The target was a helix-turn-helix domain protein: MKRNQDENINKKHVGRRISTIRKRNFLTLIEFAEKVGASKSSVSDWEKGFRLPPEAALIKIAIMGNTSVDKLLYGDDINEIEELYKSLIKLPKKELIDLMIRVKEEKNVSKY

The starting design was a 66-residue minibinder: PSLKEKIEFYKEEHISLMKDFKEEAKENEDRPLIHRFIIRLGNLVNKYMKEYIKELEEELKEEEAQ

The two are predicted to dock like this:
């Protein structure tokens, strides 16, 4: 089975996951850059989602975050989305219907 | 509200919700995981809405037969 990595990588989401790992380790951009073998400006670009880290840096970031390169690039979205869907299908029919009506109403109000 | 009013409310909401799901799916076509979730949830809501409206319509028929 061929993995379609380029079409499924969201650089903004990768950047947010990188920033979370750095902050949970209580590191500044400069300190983090030193640990992963990069410049401060490169880390800033990665966290803003302007470009992806090179593989060597991804490996070091993944180890620091106790995760994998695949989870860093793609996240846990497939499991989280499946668990959300499983929870929604457990709702009684009327409750799911009324929930979706309420969500629609709240989205319309928040546009203002 | 009367049973007739309730049926009309859910029929109108059914149309509105399906339009919203269609728009959300289109807006997220470039995100395969999210797009698939929107489609699956939309299909489930469509099924439940049809079933619930049918139940209400059957209740109305029973009410009118008495």
């Amino acid at each position: 089975m061929k993995r379609n990595q380029d079409e499924n990588i969201n650089k903004k989401h990768v950047g947010r996951r990188i920033s979370t790992i750095r902050k949970r380790n209580f590191l500044t951009l400069i300190e983090f850059a030193e640990k992963v073998g990069a410049s401060k400006s490169s880390v800033s670009d990665w966290e803003k989602g302007f470009r992806l880290p090179p593989e060597a840096a991804l490996i070091k970031i993944a180890i620091m975050g106790n995760t994998s390169v695949d989870k860093l690039l793609y996240g846990d979205d497939i499991n989280e989305i499946e668990e959300l869907y499983k929870s929604l299908i457990k709702l009684p029919k009327k409750e799911l219907i009324d929930l979706m009506i309420r969500v629609k109403e709240e989205k319309n109000v928040s546009k203002y | 509200p009367s049973l007739k009013e309730k049926i009309e409310f859910y029929k109108e909401e059914h149309i509105s919700l399906m339009k919203d799901f269609k728009e959300e799916a289109k807006e997220n076509e470039d995100r395969p995981l999210i797009h698939r979730f929107i489609i699956r949830l939309g299909n489930l809501v469509n099924k439940y809405m049809k079933e619930y409206i049918k139940e209400l319509e059957e209740e109305l028929k029973e009410e009118e037969a008495q």

The site was a largely helical stretch of the target, with hydrophobic residues such as I81, L88, L96, I97, M100 and I101 bordered by charged ones, including E82, K93, K104 and K107. The binder laid two helices across it. All structures and outcomes here were model predictions, untested by experiment. Each candidate was compared with the parent sequence, the best design up to that point. Every swap was in the binder, and residues numbered above 66 belong to the target.

Introducing D30R left predicted binding intact. This loop position made no steady contact with the target as either aspartate or arginine, so the reversed charge apparently had nothing to act on. The swap was not kept.

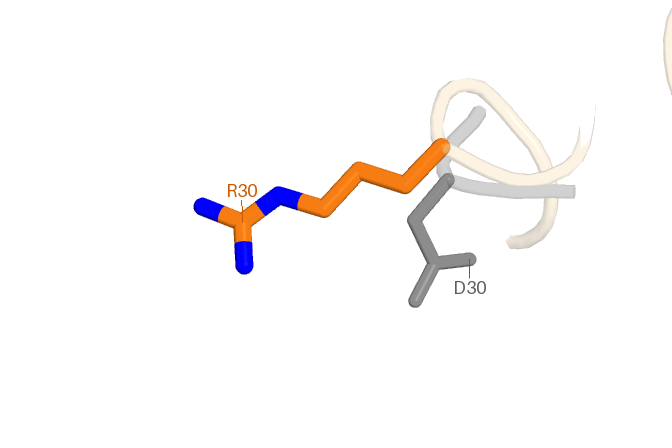
D30R, with no target residue near enough to draw; close-ups show old side chains in gray, new ones in orange and target residues in blue. The close-ups each come from a single predicted structure, whose polar contacts are dashed; only those that persist from model to model count as bonds in the text.

When L17S was applied, the modelled interaction weakened. L17, on helix 1, had rested against the target's M100, I101 and K104, whereas serine held none of them. The binder's S16 gained a hydrogen bond to K104, but both S16 and D20 stopped packing against that lysine. A small polar side chain probably left this greasy patch uncovered.

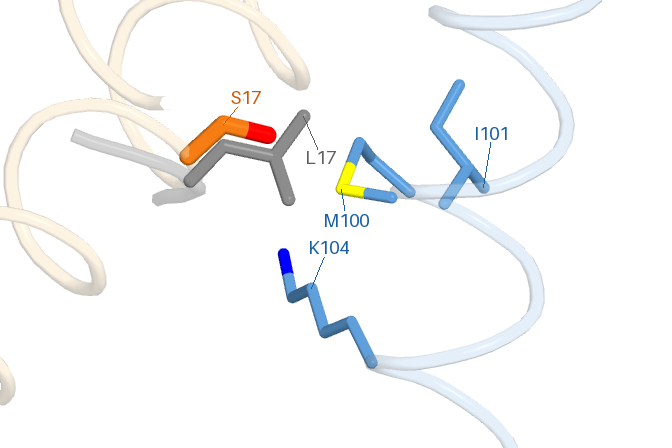
L17S beside the target's M100, I101 and K104.

The trio E13Y, D20G and E24Y sharply weakened the predicted interaction, leaving no reliable bound arrangement. On helix 1, E13 and E24 had formed salt bridges with the target's K104 and K107, and D20 had leaned on K104. Removing those acids while adding a helix-loosening glycine may have been too much, though no single swap could be blamed.

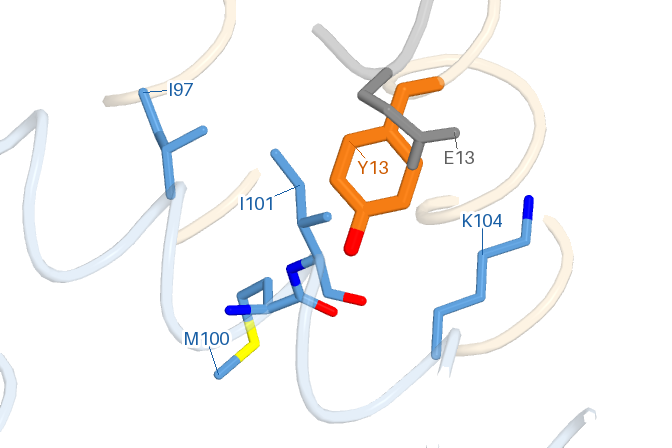
E13Y with the target's I97, M100, I101 and K104.

With Y10F, D30Q and Y48W, the binder was expected to bind far less readily. F10 still touched the target's I97 and I101 but lacked the hydroxyl that had bonded to D98. On helix 2, W48 kept K93 and L96 while trading I97 for I89, and Q30 merely grazed the target's N8. The lost hydrogen bond and the bulkier ring were both plausible causes.

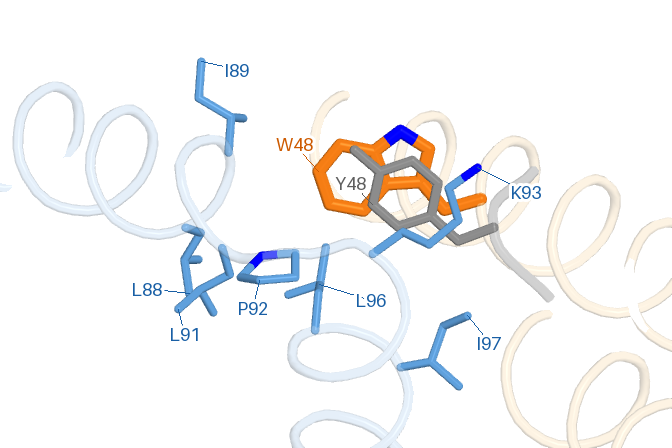
Y48W among target residues including I89, K93, L96 and I97.

Introducing L17V, F37I and Y52K lowered predicted binding steeply, and the model could not place the binder with confidence. L17 had covered the patch around M100, while on helix 2, F37 had lain against I81, L84, Y85 and L88, and Y52 against K94 and I97. The swaps presumably thinned hydrophobic contact along the whole site, and K52 may also have repelled K94.

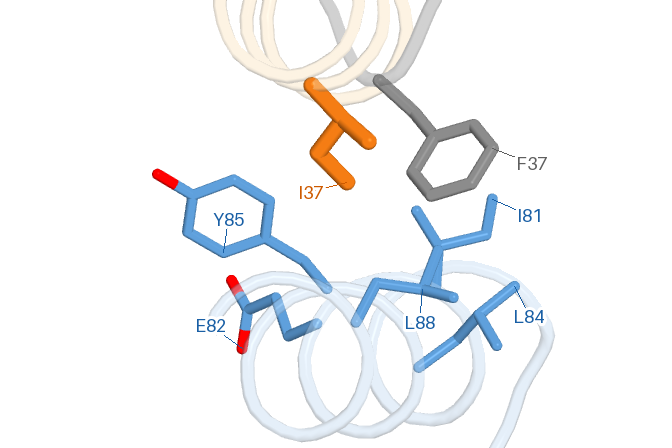
F37I with the target's I81, E82, L84, Y85 and L88.

When I39V was applied, the computed interaction persisted unchanged. Although this position lay on helix 2, neither side chain steadily touched the target, so losing a methyl group seemed harmless. The parent sequence stood.

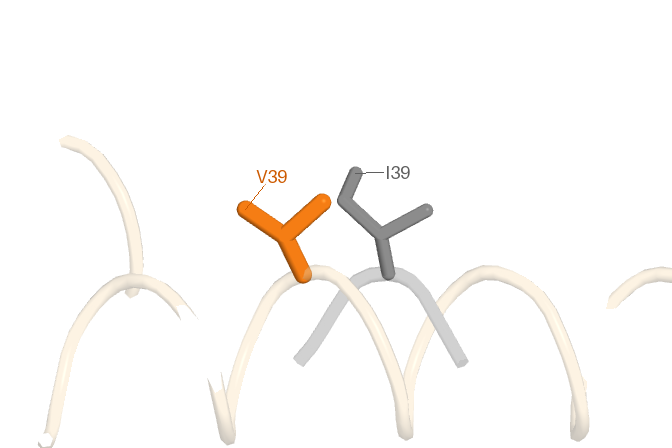
I39V, with no target residue close enough to appear.

Together, E13R, L44F and Y48L left the predicted interaction much as it was and were not retained. R13 stayed against the target's I101 but lost the salt bridge to K104, which the binder's D20 picked up. F44 kept leucine's contacts with I89 and L96, and L48 held K93 and I97 while releasing L96. These positions appeared tolerant, although opposing effects could have cancelled.

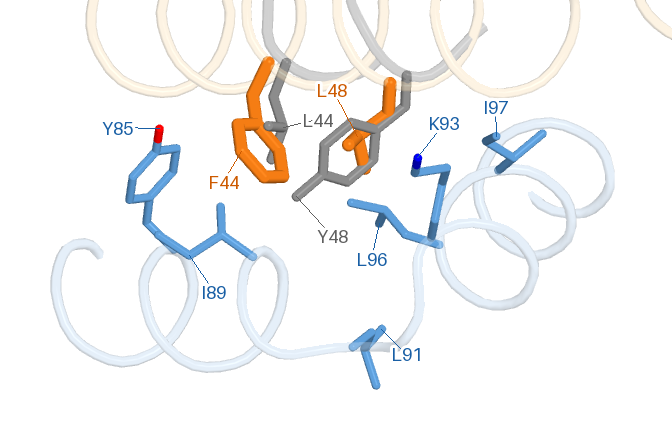
Y48L and L44F near the target's Y85, I89, K93, L96 and I97.

Carrying M49W, the binder was predicted to bind far less readily. This helix 2 methionine had touched I97, and tryptophan reached M100 and I101 as well. However, the binder's Y10 lost its hydrogen bond to D98, and E13 lost contact with I101. The large ring probably crowded helix 1, so extra contact at one position came at its neighbours' expense.

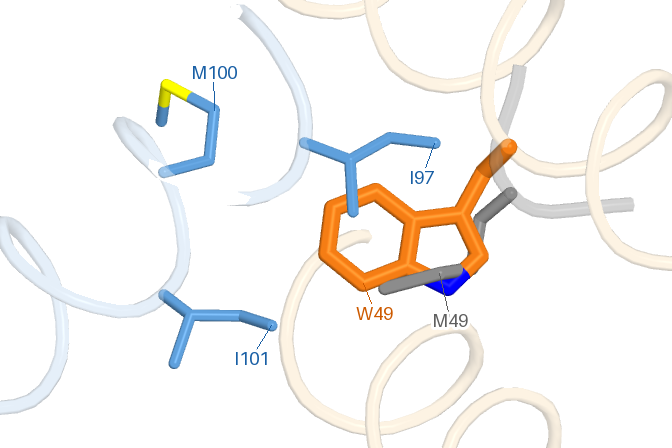
M49W facing the target's I97, M100 and I101.

Introducing E13G, L17F and R31K lowered predicted binding. G13 gave up I101 and K104, although the binder's D20 formed a salt bridge with the latter. F17 touched the same residues as leucine had, and loop position 31 made no steady contact before or after. Glycine's missing side chain was a likely cause, but a poorer fit of phenylalanine could not be excluded.

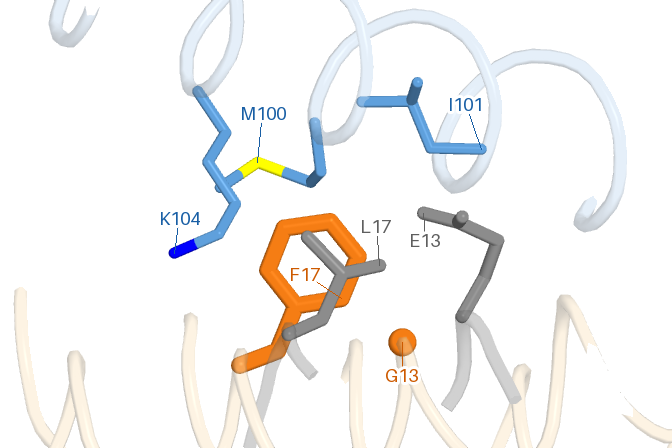
L17F and E13G with the target's M100, I101 and K104.

When F9Y, D20F and Y48T were applied, the modelled interaction strengthened, and this candidate became the parent sequence. On helix 1, Y9 settled against I101, which phenylalanine had only brushed. F20 lay along both K104 and K107, whose long carbon chains can suit an aromatic ring. The smaller T48 retained K93, L96 and I97. The gain came despite losses elsewhere, including the salt bridge from the binder's E51 to K93, and could not be assigned to one swap.

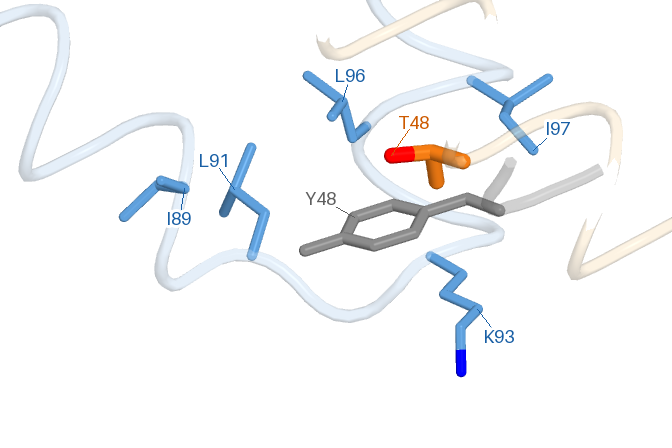
Y48T near the target's I89, L91, K93, L96 and I97.

The combination Y9L, F20V and F37Q weakened the predicted interaction. L9 no longer held I101, V20 kept K104 but not K107, and Q37 kept I81 but not L84 or Y85. The binder's F21 and L41 also came away from M100. Each swap removed an aromatic ring, and the smaller replacements apparently covered too little surface.

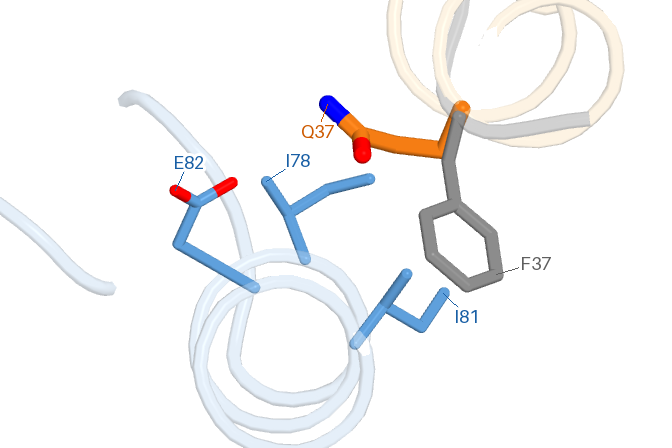
F37Q with the target's I78, I81 and E82, the old binder overlaid on the new pose.

With E13Q, the binder was expected to bind as before, and the swap was set aside. Glutamine stayed against I101, exchanged the salt bridge to K104 for a hydrogen bond, and removed a negative charge near the target's E105. The lost attraction and the relieved repulsion may have balanced.

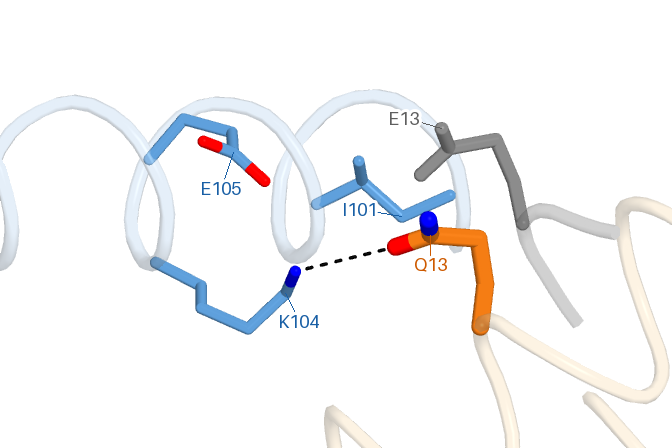
E13Q beside the target's I101, K104 and E105.

Introducing S16N, E51D and Y52F left predicted binding essentially intact. N16 touched K104 without serine's hydrogen bond, and D51 remained against K93. F52 kept K94 and I97 and added K93, suggesting that the ring mattered more here than the hydroxyl. None was carried forward.

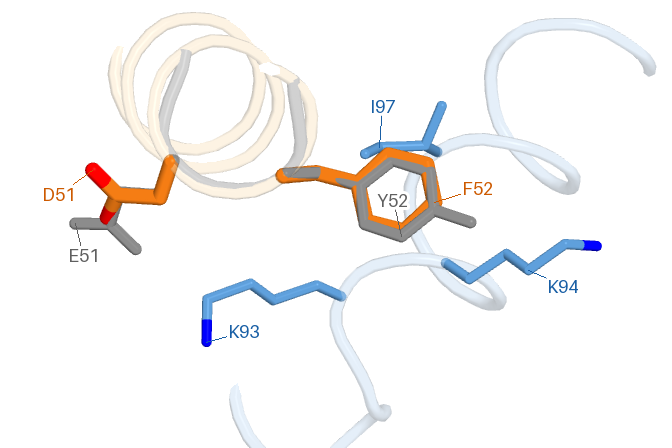
Y52F and E51D with the target's K93, K94 and I97, the old binder overlaid on the new pose.

When V45I was applied, the computed interaction held steady. The longer side chain on helix 2 kept M100 and reached L96, but the binder's T48 lost L96. Contact seemed to have been merely redistributed, and valine stayed.

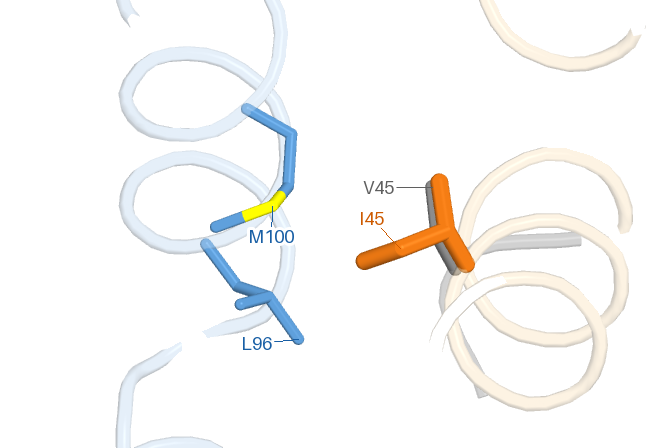
V45I against the target's L96 and M100.

The swap K26E left the predicted interaction alone. Neither lysine nor glutamate at this helix 1 position engaged the target steadily, which probably explained why the charge made no difference. The parent sequence was unchanged.

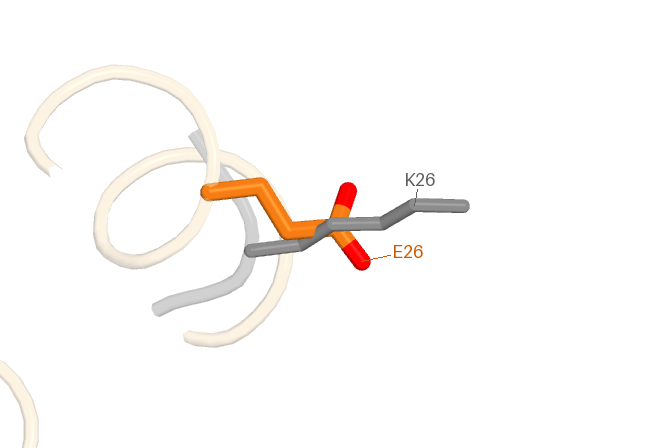
K26E, with no target residue within drawing range.

Bearing L17K, E24V and R31E, the binder was predicted to bind far less readily, with no dependable docked structure. Lysine put a charge where L17 had covered M100 and I101, close to the target's own K104. Valine could not preserve E24's salt bridge to K107, while R31 had had no steady partner. The first two swaps were therefore the likelier causes.

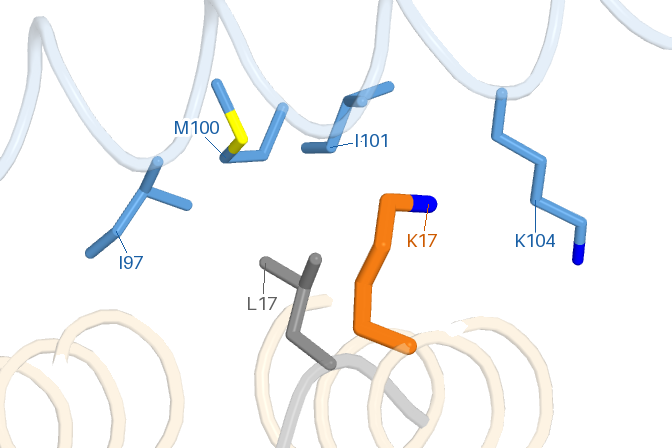
L17K with the target's I97, M100, I101 and K104.

Introducing Y10H, F37M and L44M lowered predicted binding. H10 only skimmed I97, losing I101 and the hydrogen bond to D98. M37 kept I81 and Y85 but traded L84 for I78 and E82, and the binder's L41 lost L88. M44 preserved leucine's contacts, so suspicion fell mainly on positions 10 and 37.

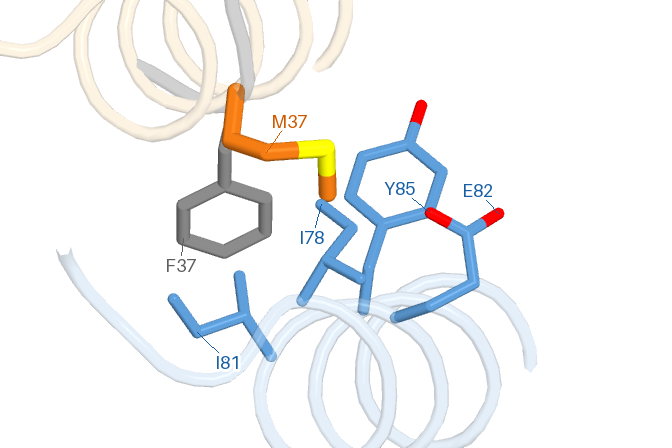
F37M with the target's I78, I81, E82 and Y85, the old binder overlaid on the new pose.

When L44H was applied, the modelled interaction strengthened, and the swap was kept. Leucine had touched Y85, I89 and L96, whereas histidine touched only I89. Elsewhere on the binder, F37 regained L88, V45 regained L96 and E24 packed against K107, although L41 lost M100 and T48 lost L96. The helices may have seated differently, but the contacts did not clearly explain the gain.

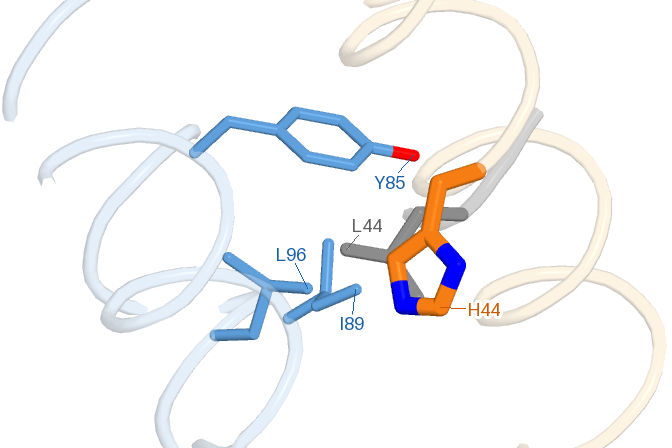
L44H beside the target's Y85, I89 and L96.

That candidate was the best overall. It carried F9Y, D20F, L44H and Y48T, had a confidently modelled interface, and was predicted to bind better than the starting design.

Its sequence was: PSLKEKIEYYKEEHISLMKFFKEEAKENEDRPLIHRFIIRLGNHVNKTMKEYIKELEEELKEEEAQ

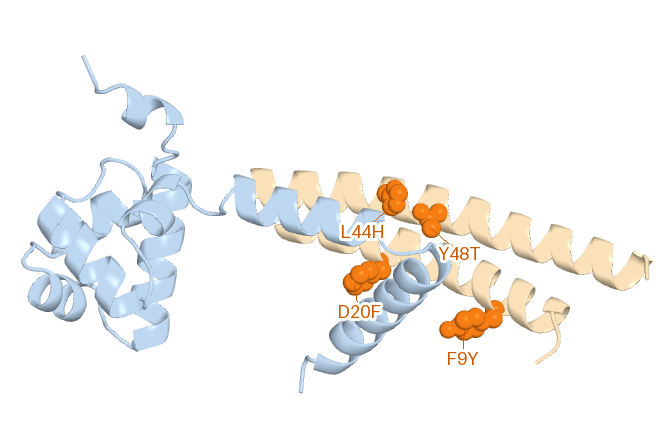
The final complex, with the target in pale blue, the binder in pale orange and side chains that differ from the start as orange spheres.

The predictions favored a binder that covered the target's hydrophobic strip without crowding it. On helix 1, that meant leucine at 17 against M100 and I101, and tyrosine at 10 against I97 and I101, with its hydroxyl bonded to D98. On helix 2, it meant phenylalanine at 37 across I81, L84, Y85 and L88, methionine at 49 against I97, and histidine at 44 beside I89. Aromatic rings at 9 and 20 and threonine at 48 were favored as a group. The evidence for positions 10 and 37 also came only from combined swaps.

At the edges, the best design paired the binder's E24 with K107, R40 with E82, and E51 and E55 with K93, though none of these pairs was tested alone. Position 13 accepted glutamate or glutamine, 45 valine or isoleucine, and 52 either tyrosine or phenylalanine, while the swaps tried alone at 26, 30 and 39 made no appreciable difference. The predictions argued most directly against a small polar residue at 17 and tryptophan at 49, and more tentatively against a charge at 17, glycine on the contact face of helix 1, or giving up the ring at 37.